An arginine, one of two set a helical turn apart, marked the site on the Eco29kI family restriction endonuclease from Streptomyces. It shared its helix with a leucine and a valine, so that positive charge lay beside nonpolar surface, and several loops added to the site. A minibinder of 70 residues was varied against this target.

Target sequence: MTTPSTLSSWAESEPPPAPPRRKPKPASWMDSAQRHEEYNPLDLENLGRSVEAQLLRRPIEPLASIAPTLGAGVYAIYYSGPHPLYTPIAEPFGGTPIYVGQARREGERKGTTDLNAPTRALFDRLEEHKDSIEQVARLDSDLDIQFFHARYLVAIEAFVSLAERVMIRHYRPVWNTVVDGFGNHNPGAGRFDKQARPAWDDLHPGRWWSHPKRMKKPSARSPEQSRQLIKAHFVGVPAQVTSEDATL

Starting binder: RRRRRRSRFDWERALDEIADLFEAILANRGSGSEAERQQLIARARQLMAKYPDNPEAQEILRAFLRALEQ

Backbone model:
């Protein structure tokens, strides 16, 4: 069996081993990483500019090769491949994101206006998404990493949550608003048999921790229901999930 | 724990209302009247009073006030 192409083929396979833990970057990484001026809405010149406008000034970069970057912030992930569910957002390139997210330093920091405090939060988060996509691409080449790009905006941490909310409200990305779970972390081995798989992982299988022999409870939403909701989302009608899907 | 889901819903509601205010501030940029600016200031203060236990909301709303009050 070269590549499972359905949930049942995936479910019958042996669970892949947990990948090696990502090694911490060496200290010299910090010296060579890109530094960006943080978006600061407290600056009166920036208050009147939307988060979207600032994000769109950023270059679009392949998700596979995001440059090492310091900071916290927000990002949009774009898809340009041939997957039939996502044809409506594959063009124009870099127009409508498939996913919007944010990254903040773990653990709260008092005085978040310290612009000199280093963090890898944004870069590490983008790398986690790259890893997720690479895992599912092994089962579905229409999701190959080459089809994914990102824009990101480094911002002061106080506004990261607001910026993400504004972008999600504006774009309503399908992986944020229709089929959820892409942004989930590994729940940990002690919770595998207690927690259902995210709908995203049942629709796009391949993440090591969501393998059905590890997380045995399926999502409450079947892959077919997820496909119907995605199709309805892109045509702008209320989602209709029925027991009979013959109309397609 | 026991109030985690309730706190999450409160934060999501706060973010929606703050996003509404942010969009209103952007819409008023450069063309707004003093009366409209004062209405936005009042909205920011109302939201601060509504979410007193949310330090992130407080920080964002104080930043809005500083920008609006100049």
């Amino acid at each position: 069996m070269t590549t499972p192409s359905t949930l049942s083929s995936w479910a019958e396979s042996e669970p892949p081993p947990a990948p090696p833990r990502r090694k911490p970057k060496p200290a010299s990484w910090m010296d060579s990483a890109q530094r960006h001026e943080e978006y600061n809405p407290l600056d009166l010149e920036n208050l009147g500019r939307s988060v979207e406008a600032q994000l769109l000034r950023r270059p679009i970069e392949p998700l596979a090769s995001i440059a090492p970057t310091l900071g916290a912030g927000v990002y949009a992930i774009y898809y340009s491949g041939p997957h039939p569910l996502y044809t409506p957002i594959a063009e124009p390139f870099g127009g409508t994101p498939i996913y919007v997210g944010q990254a903040r330093r773990e653990g709260e920091r008092k005085g978040t206006t310290d612009l000199n405090a280093p963090t890898r939060a944004l870069f590490d988060r983008l790398e986690e998404h790259k890893d997720s996509i690479e895992q599912v691409a092994r089962l579905d080449s229409d999701l190959d990493i080459q089809f994914f790009h990102a824009r990101y905006l480094v911002a002061i941490e106080a506004f990261v949550s607001l910026a993400e909310r504004v972008m999600i409200r504006h774009y309503r990305p399908v992986w944020n608003t229709v089929v959820d779970g892409f942004g989930n972390h590994n729940p940990g081995a002690g919770r595998f048999d207690k927690q259902a798989r995210p709908a995203w992982d049942d629709l796009h299988p391949g993440r090591w921790w969501s393998h059905p022999k590890r997380m045995k409870k399926p999502s409450a939403r079947s892959p077919e229901q997820s496909r119907q909701l995605i199709k309805a989302h892109f045509v702008g009608v209320p989602a209709q999930v029925t027991s009979e899907d013959a109309t397609l | 724990r026991r109030r985690r889901r309730r706190s999450r819903f409160d934060w999501e509601r706060a973010l929606d209302e703050i996003a509404d205010l942010f969009e209103a501030i952007l819409a008023n940029r450069g063309s707004g009247s003093e009366a409209e600016r004062q209405q936005l200031i009042a909205r920011a203060r109302q939201l601060m009073a509504k979410y007193p236990d949310n330090p992130e909301a407080q920080e964002i709303l104080r930043a809005f006030l500083r920008a609006l009050e100049q």

All structures and effects came from computational assessment of the interface, and none from experiment. Each mutant was made from the best design so far, called the template, and compared with it. The first template was the starting binder, which could not be placed on the target with confidence.

Phe22Tyr, in the binder's first helix, made predicted binding far stronger. The complex now had a defined arrangement, with the tyrosine lying against Pro41 and Val166 of the target and hydrogen-bonded to the target backbone at Val51. Tyrosine differs from phenylalanine only by a hydroxyl, so this group probably fixed the ring in place by giving it a polar partner among nonpolar neighbours. The mutant became the template.

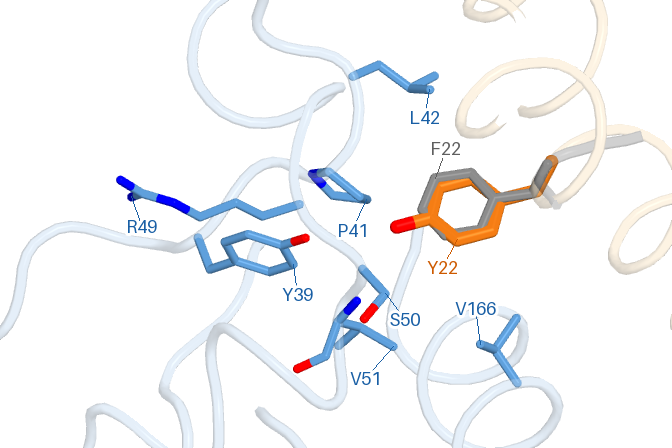
Phe22Tyr is shown with the old side chain in gray, the new one in orange and target residues, including Pro41, Val51 and Val166, in blue. Each close-up shows one of several predicted models, with close polar atoms joined by dashes; only those that persist from model to model count as bonds in the text.

With Tyr22His, predicted binding was far weaker. No reliable placement remained, and the tyrosine was kept. Histidine is aromatic and can form hydrogen bonds, but it is shorter and more polar, and presumably could not both cover the target's Pro41 and Val166 and reach the backbone of Val51.

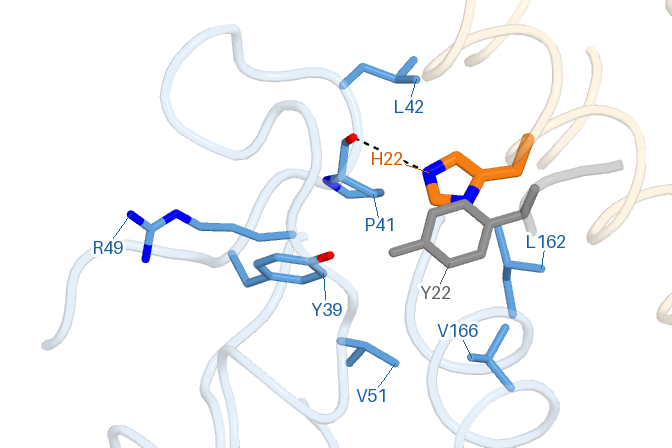
Tyr22His is shown among target residues including Pro41, Val51, Leu162 and Val166.

Tyr22Ile and Arg29Tyr, both in the first helix, together gave much weaker predicted binding. In the template, Arg29 had rested against target Leu47, whereas the mutant had no dependable position on the target. Isoleucine lacks both ring and hydroxyl, which made it the likelier cause, although the two mutations were not separated.

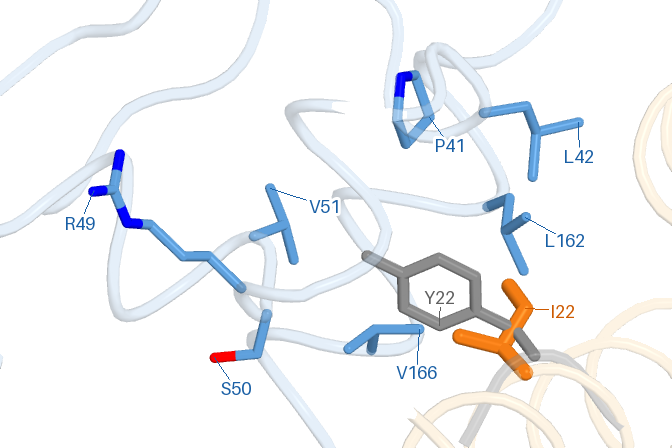
Tyr22Ile is shown near target Pro41, Val51 and Val166, with the mutant laid onto the template's pose.

Predicted binding also weakened sharply when Leu15Phe was combined with Arg29Lys. These first-helix positions had met different parts of the target, Leu15 lying against Ser161 and Arg165, and Arg29 against Leu47. The mutant could not be docked convincingly even though it retained Tyr22. A rigid phenyl ring may have crowded the target helix, but a contribution from the lysine could not be excluded.

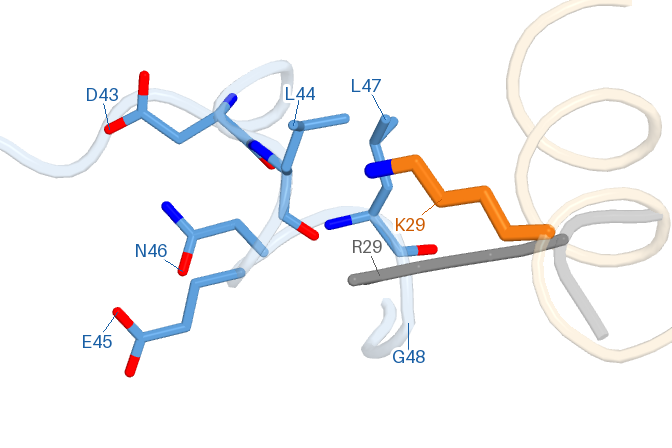
Arg29Lys is superimposed on the template's pose beside target Leu44, Leu47 and Gly48.

A mutant carrying Arg29Asn and, in the third helix, Ile60Tyr was predicted to bind more weakly. Binder residue 29 exchanged its contact with target Leu47 for one with Gly48. Ile60 had sat against the target's Phe159 and Leu162, while the tyrosine leaned on Ala158 and Leu162 and hydrogen-bonded to the backbone of both. Elsewhere, binder Tyr22 lost its bond to target Val51. The new bonds may thus have come at the price of a shift that disturbed a more useful one, and the template was retained.

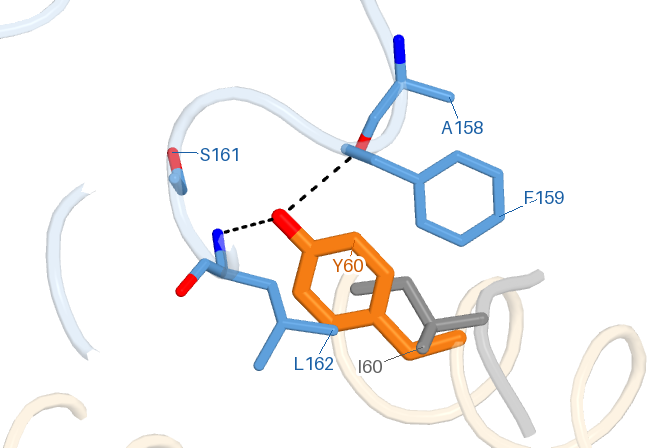
Ile60Tyr is shown with target Ala158, Phe159, Ser161 and Leu162.

Tyr22Leu with Glu56Thr left predicted binding far weaker, and the binder's placement became uncertain. From the third helix, Glu56 had formed a salt bridge with target Arg104 and a hydrogen bond to Ser161. Threonine is short and uncharged, and a leucine side chain cannot bond to the target backbone as the tyrosine had. Either loss, or both, could have been responsible.

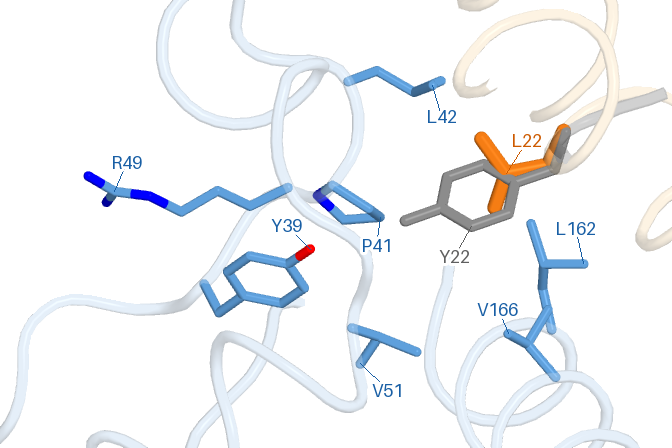
Tyr22Leu is overlaid on the template's pose among target residues including Pro41, Val51 and Val166.

Leu26Val and Gly30Gln, a turn apart in the first helix, strengthened predicted binding. The leucine had pressed against target Ser50, whereas the smaller valine only brushed the stretch from Leu47 to Ser50. The glycine had made no lasting contact, but the glutamine reached the backbone of target Gly48 with a hydrogen bond. Loops often leave backbone groups free for such a partner, so the bond was a plausible source of the gain, though the valine may have shared in it. Both mutations passed into the template.

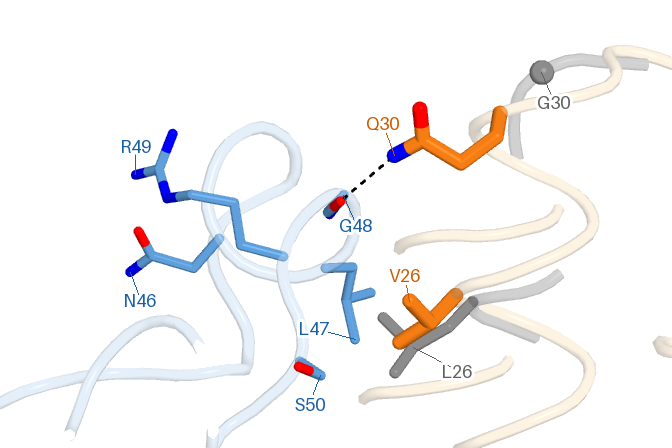
Leu26Val and Gly30Gln are shown along the target segment from Asn46 to Ser50.

Glu59Val, in the third helix, left predicted binding essentially unchanged. Glutamate and valine alike only grazed target Ala158, suggesting a position at the rim where charge mattered little. The mutation was not adopted.

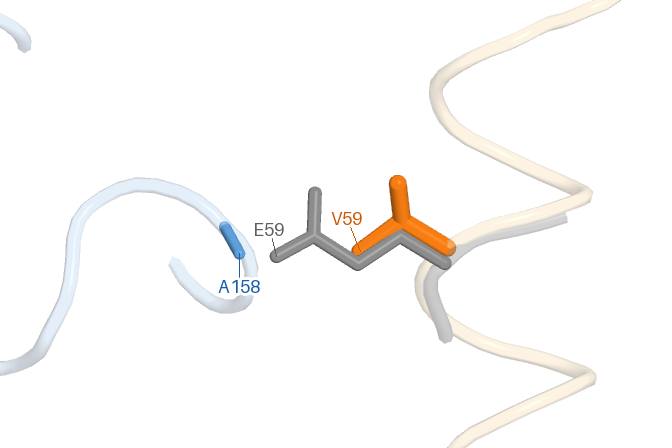
Glu59Val is shown next to target Ala158.

The adjacent first-helix mutations Ala19Val and Asp20Thr gave stronger predicted binding. The alanine had touched target Arg169, and the valine extended that contact to Arg165 and Val166. At binder position 20, a salt bridge to Arg169 became a hydrogen bond, and binder Glu12 also lost a backbone hydrogen bond with Arg165. Fuller packing against the target helix, whose arginines offer nonpolar stems as well as charged tips, may have outweighed these polar losses. The pair was carried forward together.

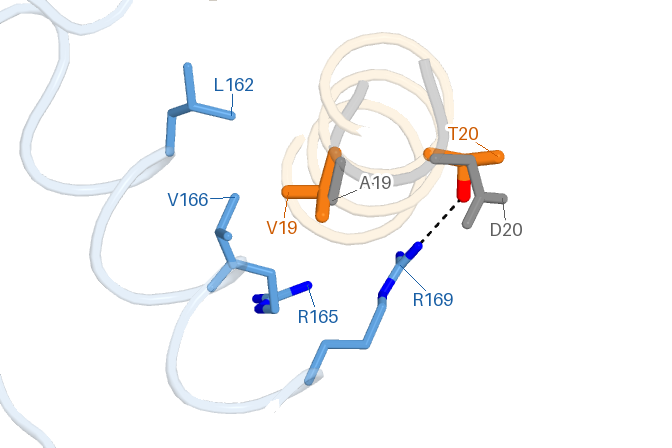
Ala19Val and Asp20Thr are shown with target Leu162, Arg165, Val166 and Arg169.

Predicted binding grew stronger with Phe64Met, in the third helix. The phenylalanine had contacted target Leu42 and Leu162, and the methionine kept only Leu42, so the local contacts did not explain the gain. Farther off, binder Tyr22 came to rest on target Leu47, while binder Arg29 lost a contact with Gly48. The flexible methionine perhaps allowed the helices to settle differently. This mutant became the template.

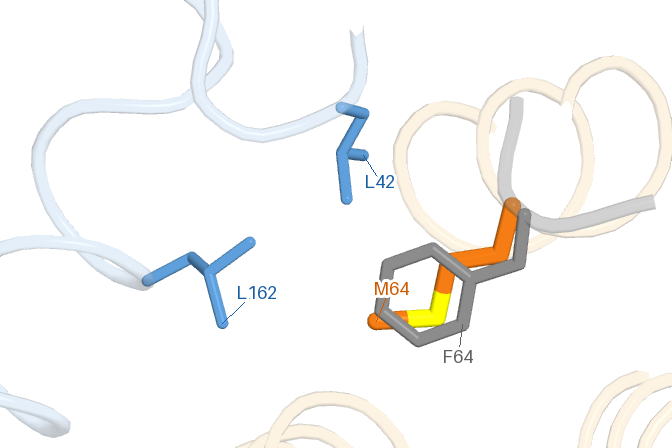
Phe64Met is shown beside target Leu42 and Leu162.

Ile18Tyr in the first helix, paired with Glu59Ala in the third, made predicted binding much weaker. Both positions remained marginal: residue 18 skimmed target Leu162 before and after, and residue 59 kept a faint contact with Phe159 while leaving Ala158. Binder Val19 gained a contact with Leu162, but Tyr22 lost its hydrogen bond to target Val51, and binder Val26 drew away from target Arg49. The bulky new ring may have displaced the first helix, although its effect was not isolated.

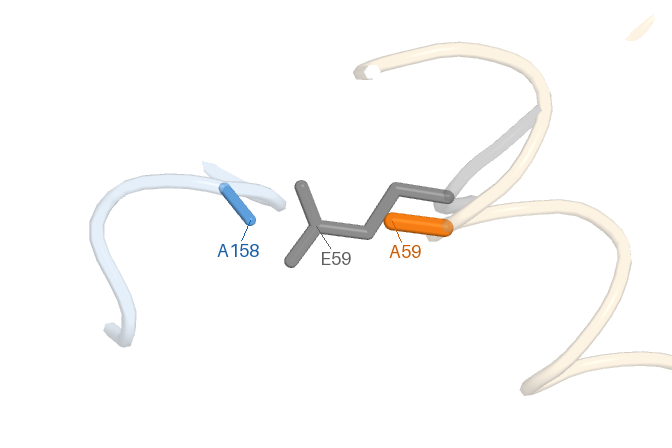
Glu59Ala is shown next to target Ala158.

Ile18Met with Arg29Ala produced no appreciable change in predicted binding. Methionine touched target Leu162 as lightly as isoleucine had, and alanine still met target Leu47, implying that the long charged side chain was dispensable there. The binder's Gln30 and Met64 gained contacts with target Gly48 and Leu162, respectively, while its Tyr22 parted from Leu47. The template stayed as it was.

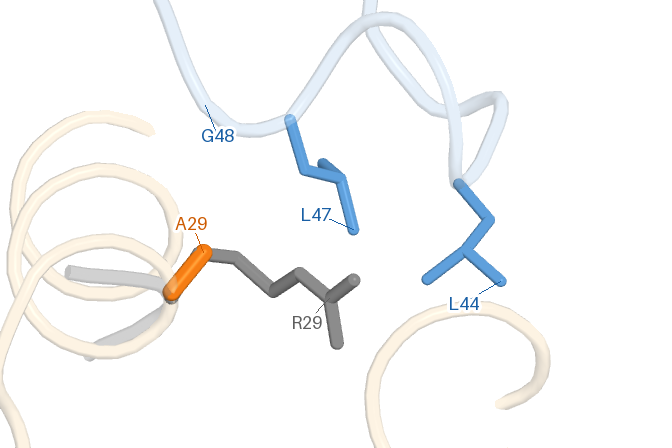
Arg29Ala is shown with target Leu44, Leu47 and Gly48.

For Ile18Met alone, predicted binding was again about level with the template. The glancing contact with target Leu162 persisted, and binder Met64 once more reached that leucine without evident benefit. Comparison with the preceding mutant suggested that Arg29Ala had itself been close to neutral. Isoleucine was retained.

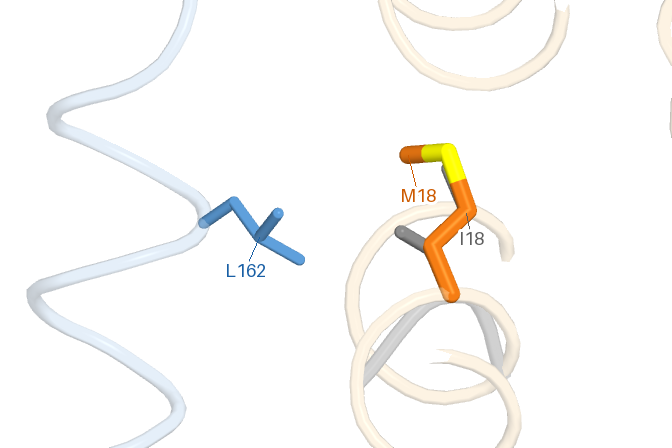
Ile18Met is shown beside target Leu162.

The charge reversal Arg3Glu, near the start of the first helix, made predicted binding neither stronger nor weaker to any clear degree. Neither side chain held a persistent contact with the target, and the mutation was set aside.

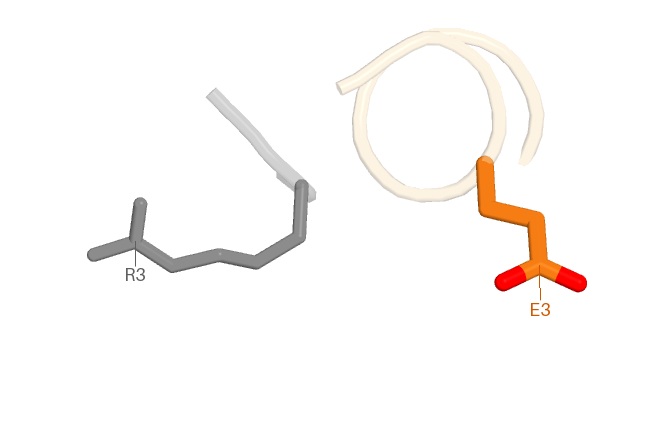
Arg3Glu is shown with the template laid onto the mutant's pose and no target residue near enough to draw.

Pro52Arg, in a binder loop, led to far weaker predicted binding. The proline had made no regular contact with the target, yet the mutant could no longer be placed reliably. The contacts offered no explanation. Because proline restricts the backbone, it may have helped to hold the third helix in position.

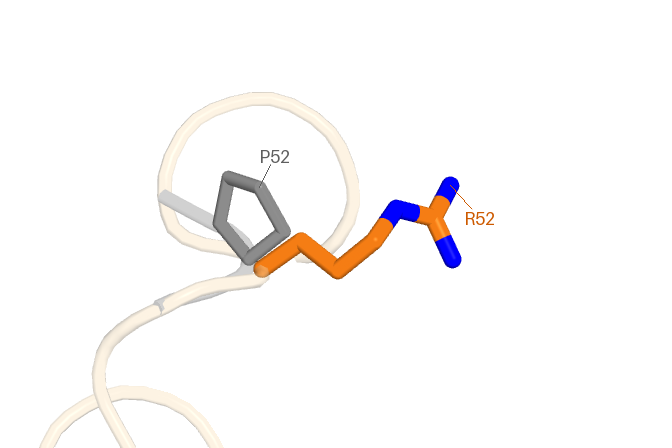
Pro52Arg is superimposed on the template's pose, with no target residue close enough to appear.

The best design overall was the template obtained with Phe64Met, which also carried Ala19Val, Asp20Thr, Phe22Tyr, Leu26Val and Gly30Gln. Its interface was modelled with confidence, and its predicted binding was far stronger than that of the starting binder.

Final binder: RRRRRRSRFDWERALDEIVTLYEAIVANRQSGSEAERQQLIARARQLMAKYPDNPEAQEILRAMLRALEQ

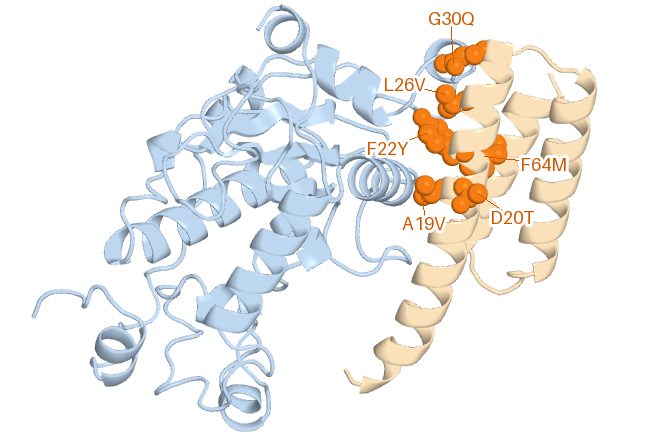
The whole final complex is shown with the target in pale blue, the binder in pale orange and the side chains that differ from the start as orange spheres.

The predictions favored, above all, a tyrosine at binder position 22, with its ring among the target's Pro41, Leu42, Leu47, Leu162 and Val166 and a hydrogen bond to the backbone of Val51. On the same binder helix, the preferred design met target Arg165 and Arg169 with aliphatic side chains at 15 and 19, acidic ones at 12, 16 and 23, and a hydrogen-bonding threonine at 20. Nonpolar residues at 25 and 26 and a glutamine at 30 engaged the target from Leu47 to Ser50. The third helix supplied Glu56 for target Arg104, and Ile60, Ala63 and Met64 for the nonpolar surface of target Leu42, Phe159 and Leu162. Of these binder positions, only 22 and 64 were varied singly.

Positions 3, 18, 29 and 59 each tolerated a substitution without gain. The predictions disfavored replacing Tyr22 or the loop residue Pro52, and disfavored the combinations that removed Glu56 or put aromatic bulk at 15, 18 or 60. Added contacts were favored only when the bond from Tyr22 to the target backbone survived.